# Recognition of YdaS by a nanobody

The surface that this nanobody covers on YdaS, a putative transcriptional regulator from Escherichia coli, is largely helical. It combines small nonpolar patches with a group of glutamates and several lysines and arginines. All structures and binding effects described here are computed, and none is measured.

Target sequence: MKKENYSFKQACAVVGGQSAMARLLGVSPPSVNQWIKGVRQLPAERCPAIERATRGEVLCEELRPDIDWSYLRRSACCSQNMSVKQLNDSNKSSFDHT

Starting nanobody: QWQLVESGGGLVQAGGSLRLSCTASGFTFRKYKDGWYRQTAGNEREWVAFILRSGITAYADSVKGRFTISRDNAKNTVYLQMNSLKPEDTAVYYCAAANWVRLVYFREKYEYWGQGTPVTVSS

Numbering is sequential along each chain and follows no antibody scheme. At the start, the binder's W47, F50, L52, I56 and A58 cover the target helix bearing Y6, K9, Q10, A13 and V14. In the binder's CDR3 loop, W100 lies against target L59, E61 and E62, while Y105, F106 and R107 meet the target helix running through S70 to C77. Each round mutates the parent, meaning the best design so far.

## 1. Positions 50, 56, 100 and 107

For the variant with F to L at position 50, I to Y at 56, W to T at 100 and R to W at 107, predicted binding deteriorates sharply. No reliable bound arrangement emerges. Lost packing on target Q10 and L59, or lost salt bridges to target E51 and E61, could contribute, but the four mutations cannot be separated.

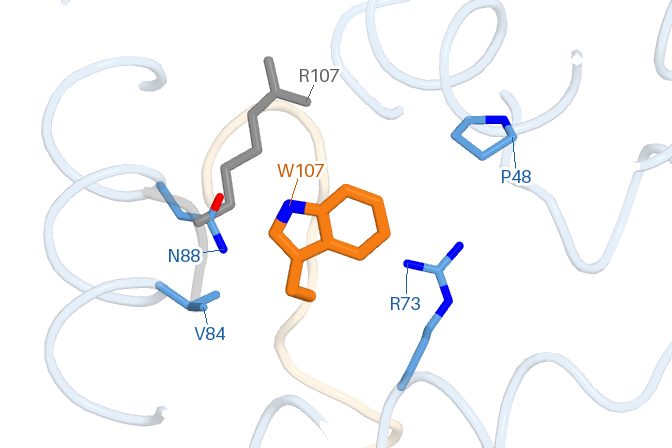
R to W at position 107 (old side chain gray, new orange), with the old binder laid onto the new pose and target P48, R73, V84 and N88 in blue. The close-ups each come from a single predicted structure, whose polar contacts are dashed; a bond that most other predictions lack is treated as absent in the text.

## 2. Position 107

Predicted affinity after R to Y at position 107 is essentially unchanged. Arginine pairs with target E51 and E61 but sits near the like-charged target R73. Tyrosine instead rests against target L59, E61 and R73, so packing and relief of repulsion may offset the lost salt bridges. The starting design remains the parent.

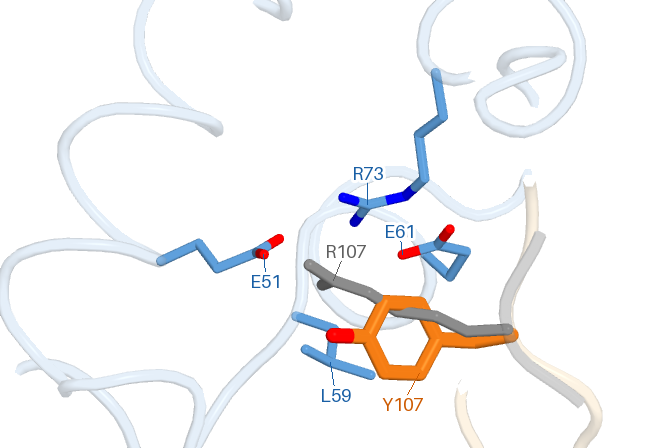
R to Y at position 107, with target E51, L59, E61 and R73.

## 3. Position 33

Once K is changed to Q at position 33, the binder is expected to grip the target far more loosely than the parent does. This CDR1 lysine forms a salt bridge with target E62, and with glutamine the complex cannot be placed with confidence. Glutamine can donate hydrogen bonds but is neutral, which suggests that the charge pair anchors the interface.

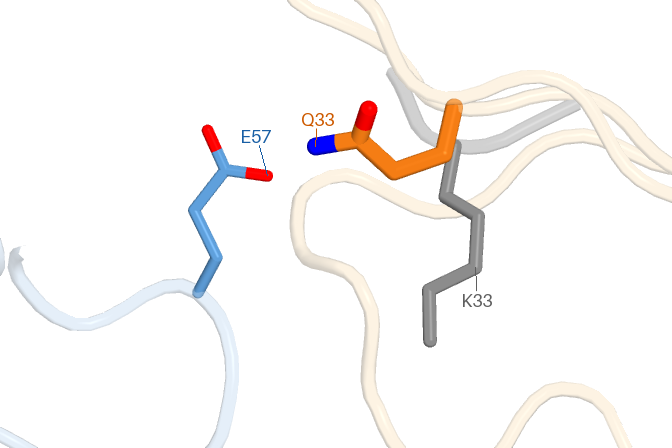
K to Q at position 33, with target E57 and the old binder laid onto the new pose.

## 4. Positions 52, 53, 100 and 105

In sum, L to F at position 52, R to H at 53, W to R at 100 and Y to T at 105 make a neutral change in predicted binding. F52 spreads over target Q10, V14, E57 and V58, and R100 hydrogen-bonds to the backbone of target G56. These gains may balance the loss of the salt bridge from position 53 to target E57 and of tyrosine packing on target R74 and C77. The parent stands.

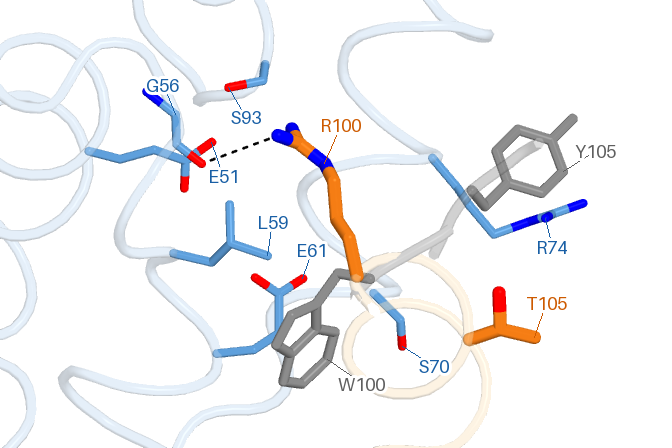
W to R at position 100 and Y to T at 105, with target E51, G56, L59, E61, S70, R74 and S93.

## 5. Position 57

Next to the parent, the variant with T to L at position 57 is predicted to bind about equally well. Either CDR2 side chain only grazes target A13, so the added nonpolar surface probably has little to cover. The mutation is not kept.

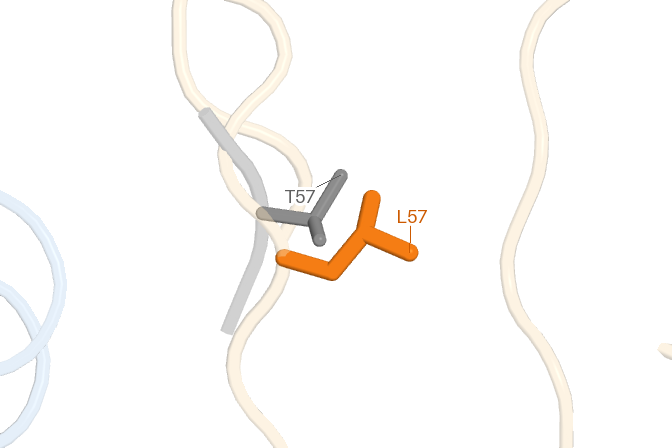
T to L at position 57, with no target residue near enough to draw.

## 6. Positions 56, 100, 106 and 107

For the variant with I to T at position 56, W to Y at 100, F to Y at 106 and R to Y at 107, modelled binding persists about unchanged. T56 still covers target A13 and V14, and Y100 keeps target L59 and E62. Y106 all but leaves target S70, while Y107 trades salt bridges for packing. The surviving contacts may explain the tolerance, and the parent stays.

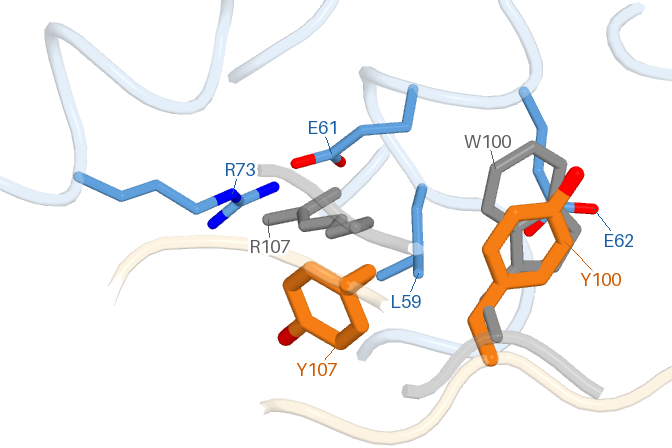
R to Y at position 107 and W to Y at 100, with target L59, E61, E62 and R73 and the old binder laid onto the new pose.

## 7. Positions 58, 103, 104 and 106

Predicted affinity after A to D at position 58, L to R at 103, V to G at 104 and F to Y at 106 is improved. This variant becomes the parent.

Where alanine touches target Q10, aspartate forms a salt bridge with target K9, which the binder's D61 gives up. Positions 103 and 104 make no lasting contact, and Y106 stays on target S70. The new charge pair is a plausible cause, though it is not tested alone. In the shifted pose, the binder's R53 and R107 no longer make their salt bridges.

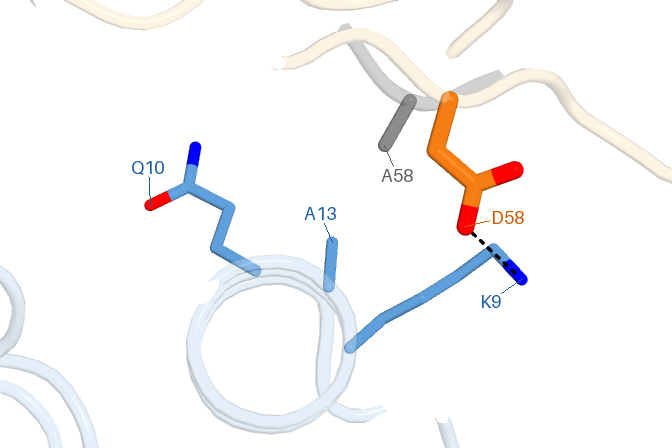
A to D at position 58, with target K9, Q10 and A13.

## 8. Position 102

Once R is changed to H at position 102, the binder is expected to hold the target about as tightly as the parent does. The CDR3 arginine skims target F95 and D96, whereas histidine settles against target L59 as the pose moves. The new contact brings no evident benefit, and arginine stays.

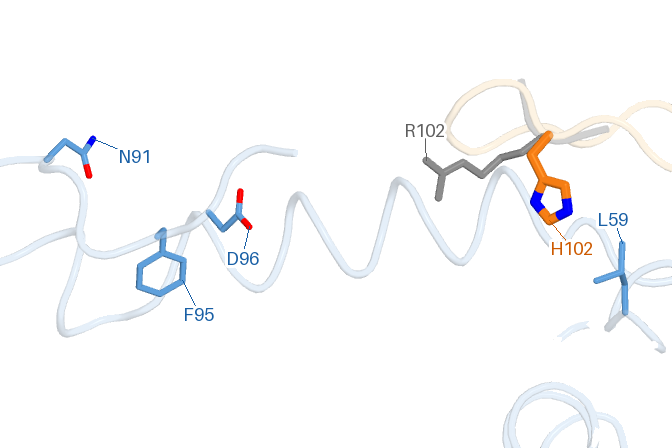
R to H at position 102, with target L59, N91, F95 and D96.

## 9. Position 53

The prediction for R to H at position 53 is a neutral change. In this parent the CDR2 arginine only brushes target E57, and histidine does the same. With no salt bridge to lose, the charge seems dispensable. The parent is retained.

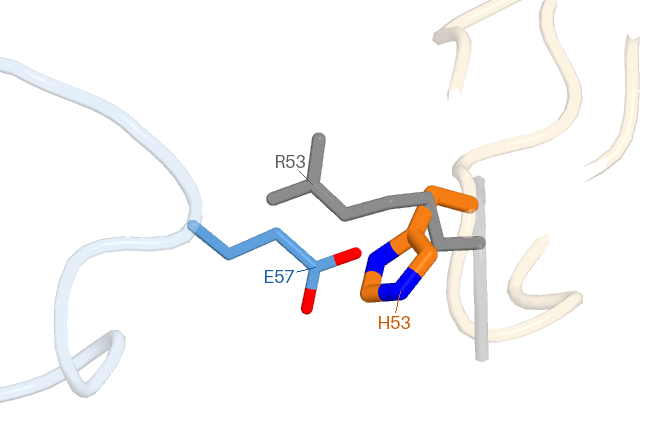
R to H at position 53, with target E57.

## 10. Positions 98, 102, 105 and 106

Next to the parent, the variant with A to K at position 98, R to G at 102, Y to G at 105 and Y to F at 106 is predicted to bind worse. Ring packing on target R73, R74 and C77 gives way to backbone hydrogen bonds from G105 to target S70 and R74. The F106 backbone also bonds to target S70, while K98 and G102 find no steady partner. Losing the ring and loosening CDR3 with two glycines may both hurt.

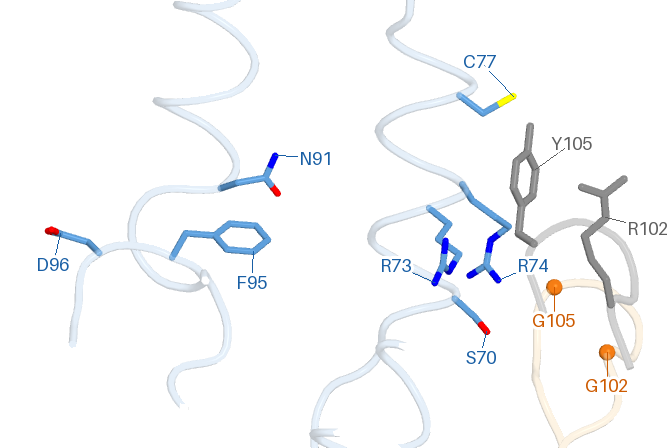
Y to G at position 105 and R to G at 102, with target S70, R73, R74, C77, N91, F95 and D96.

## 11. Positions 52, 56, 100 and 107

For the variant with L to F at position 52, I to V at 56, W to Y at 100 and R to Y at 107, computed binding deteriorates greatly. The local contacts do not explain this: F52 gains partners, V56 and Y107 keep theirs, and Y100 loses only target E61. The cause may be the shifted pose, which breaks the bonds from binder K33 to target Q10 and from binder D58 to target K9.

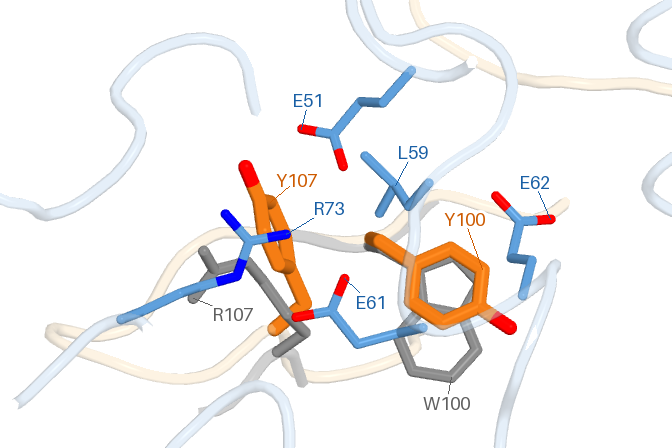
R to Y at position 107 and W to Y at 100, with target E51, L59, E61, E62 and R73 and the old binder laid onto the new pose.

## 12. Position 107

Predicted affinity after R to L at position 107 is reduced. Leucine removes the positive charge beside target R73 and still touches that residue and target E61, but it exchanges target L59 for F95. Removing repulsion is apparently not enough, and a short, branched side chain may span this patch poorly.

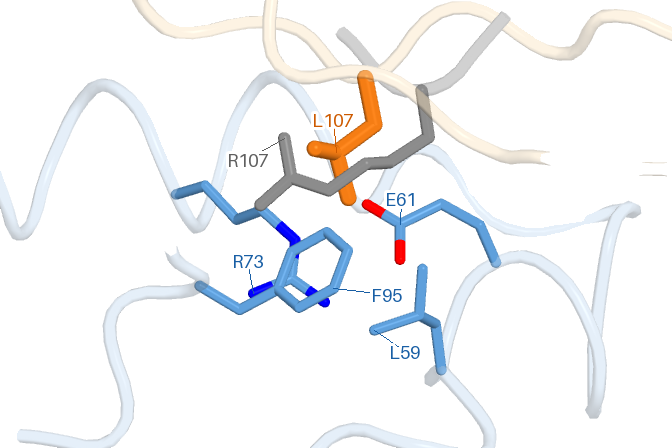
R to L at position 107, with target L59, E61, R73 and F95.

## 13. Position 53

Once R is changed to N at position 53, the modelled grip is about as tight as the parent's. Asparagine, like arginine and histidine, makes only glancing contact with target E57. This again suggests a permissive site, and the mutation is not carried forward.

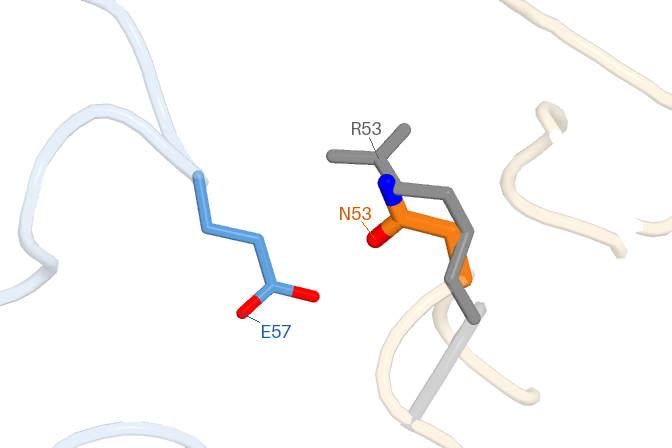
R to N at position 53, with target E57.

## 14. Position 100

In summary, W to R at position 100 is computed to be neutral. Arginine lies against the same target residues as tryptophan: L59, E61 and E62. Its long chain and flat, charged tip can plausibly stand in for the ring on this acidic patch. The parent keeps tryptophan.

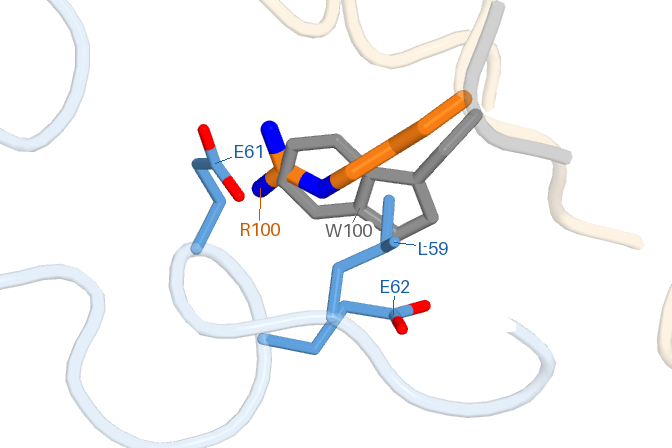
W to R at position 100, with target L59, E61 and E62.

## 15. Position 102

Next to the parent, the variant with R to N at position 102 is expected to bind equally well. Arginine's faint contact with target F95 and D96 disappears, and asparagine makes no steady replacement. This side chain appears to contribute little here, and the parent stands.

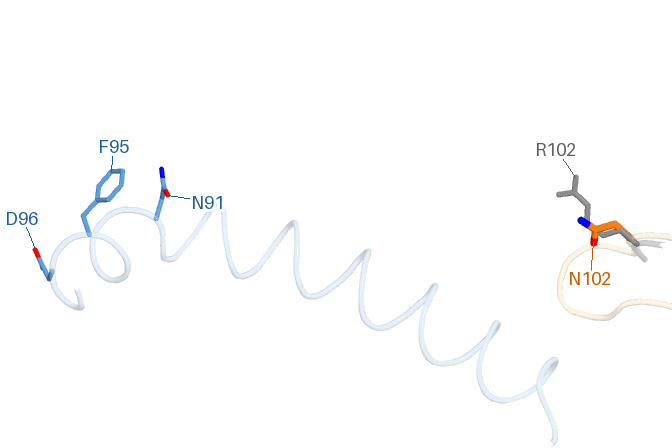
R to N at position 102, with target N91, F95 and D96.

## 16. Position 107

For the variant with R to Y at position 107, predicted binding improves slightly, and it becomes the parent. Tyrosine preserves packing on target L59, E61 and R73 without placing a positive charge beside the last. The same mutation is neutral in round 2, perhaps because arginine there has salt bridges to lose, whereas here it has none.

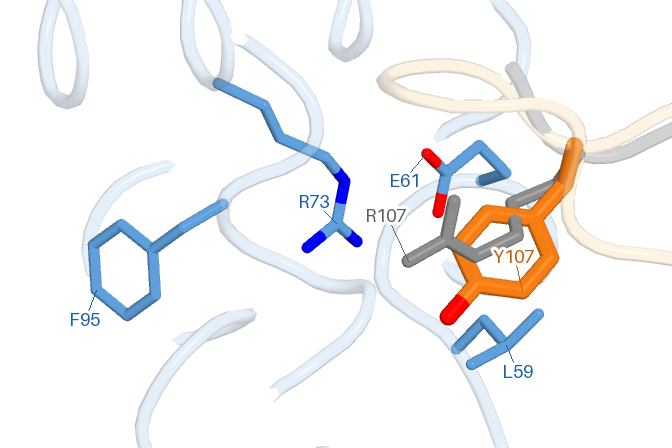
R to Y at position 107, with target L59, E61, R73 and F95.

## 17. Position 56

Computed affinity after I to T at position 56 is about unchanged. Isoleucine covers target A13 and V14, while the smaller, more polar threonine reaches only the alanine. The lost contact may be minor, or offset by new CDR1 contacts with target D96 and H97. Isoleucine stays.

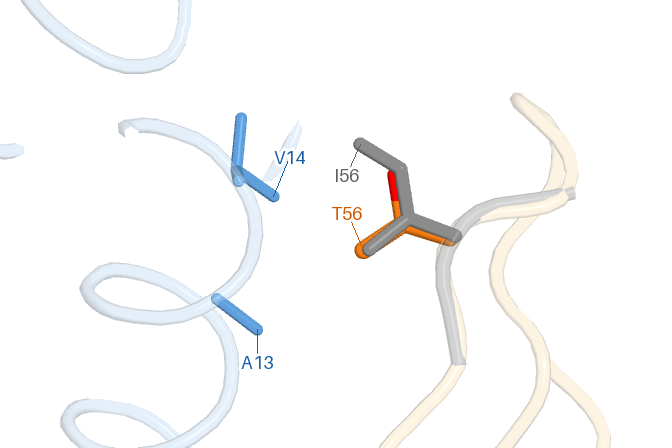
I to T at position 56, with target A13 and V14 and the old binder laid onto the new pose.

## 18. Position 34

Once D is changed to M at position 34, the binder is predicted to grip the target more tightly than the parent does, and the mutation is kept. Neither residue makes steady contact with the target, so the interface does not explain the gain. This CDR1 position commonly faces a nanobody's core, where methionine would suit better than a charge and might steady the neighbouring K33.

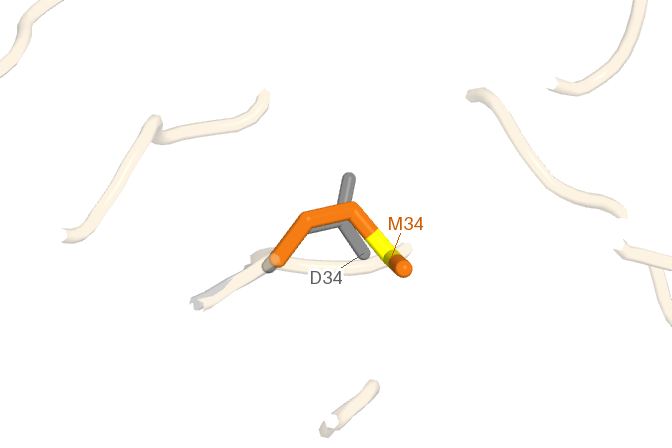
D to M at position 34, with the old binder laid onto the new pose and no target residue near enough to draw.

## 19. Position 31

The prediction for K to D at position 31 is a neutral change. The CDR1 lysine has no lasting partner, whereas aspartate touches and hydrogen-bonds to target S94. A polar contact near the chain's end may gain little over contact with water. The parent is retained.

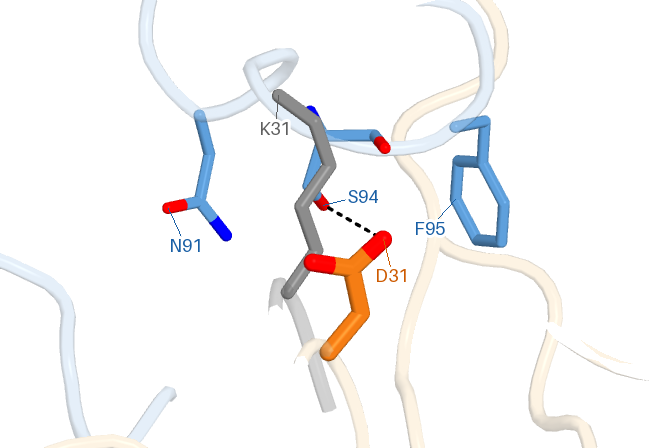
K to D at position 31, with target N91, S94 and F95.

## What YdaS asks of a binder

The best design comes from round 18 and is predicted to bind far better than the start. It carries M34, D58, R103, G104, Y106 and Y107.

Final sequence: QWQLVESGGGLVQAGGSLRLSCTASGFTFRKYKMGWYRQTAGNEREWVAFILRSGITDYADSVKGRFTISRDNAKNTVYLQMNSLKPEDTAVYYCAAANWVRRGYYYEKYEYWGQGTPVTVSS

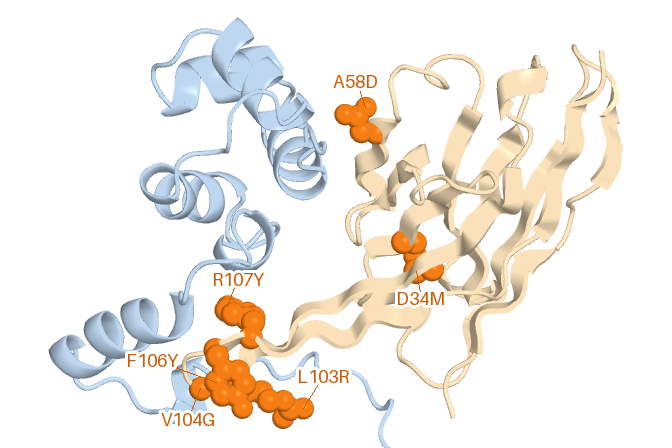
The whole final complex, with the target pale blue, the binder pale orange and side chains that differ from the start as orange spheres.

The predictions favor a lysine at binder position 33, facing target E62, and the best design sets acidic side chains at 44, 58 and 61 against target K3, K9 and K37. The binder's nonpolar W47, F50, L52 and I56 cover the target helix from Y6 to V14. Methionine is favored over aspartate at position 34, possibly for the sake of the binder's own fold.

In CDR3, the predictions favor large side chains: tryptophan or arginine at 100 over target L59 and E62, and, narrowly, tyrosine at 107 across target L59, E61 and R73. Binder Y105 covers target R74 and C77, though one combination replaces it without net cost. Positions 31, 53, 56, 57 and 102 tolerate the single mutations tried.

The predictions argue against glutamine at 33, leucine at 107 and the combination that puts glycines at 102 and 105. They also counsel care in replacing several packing residues at once, even when most of the replacements look conservative.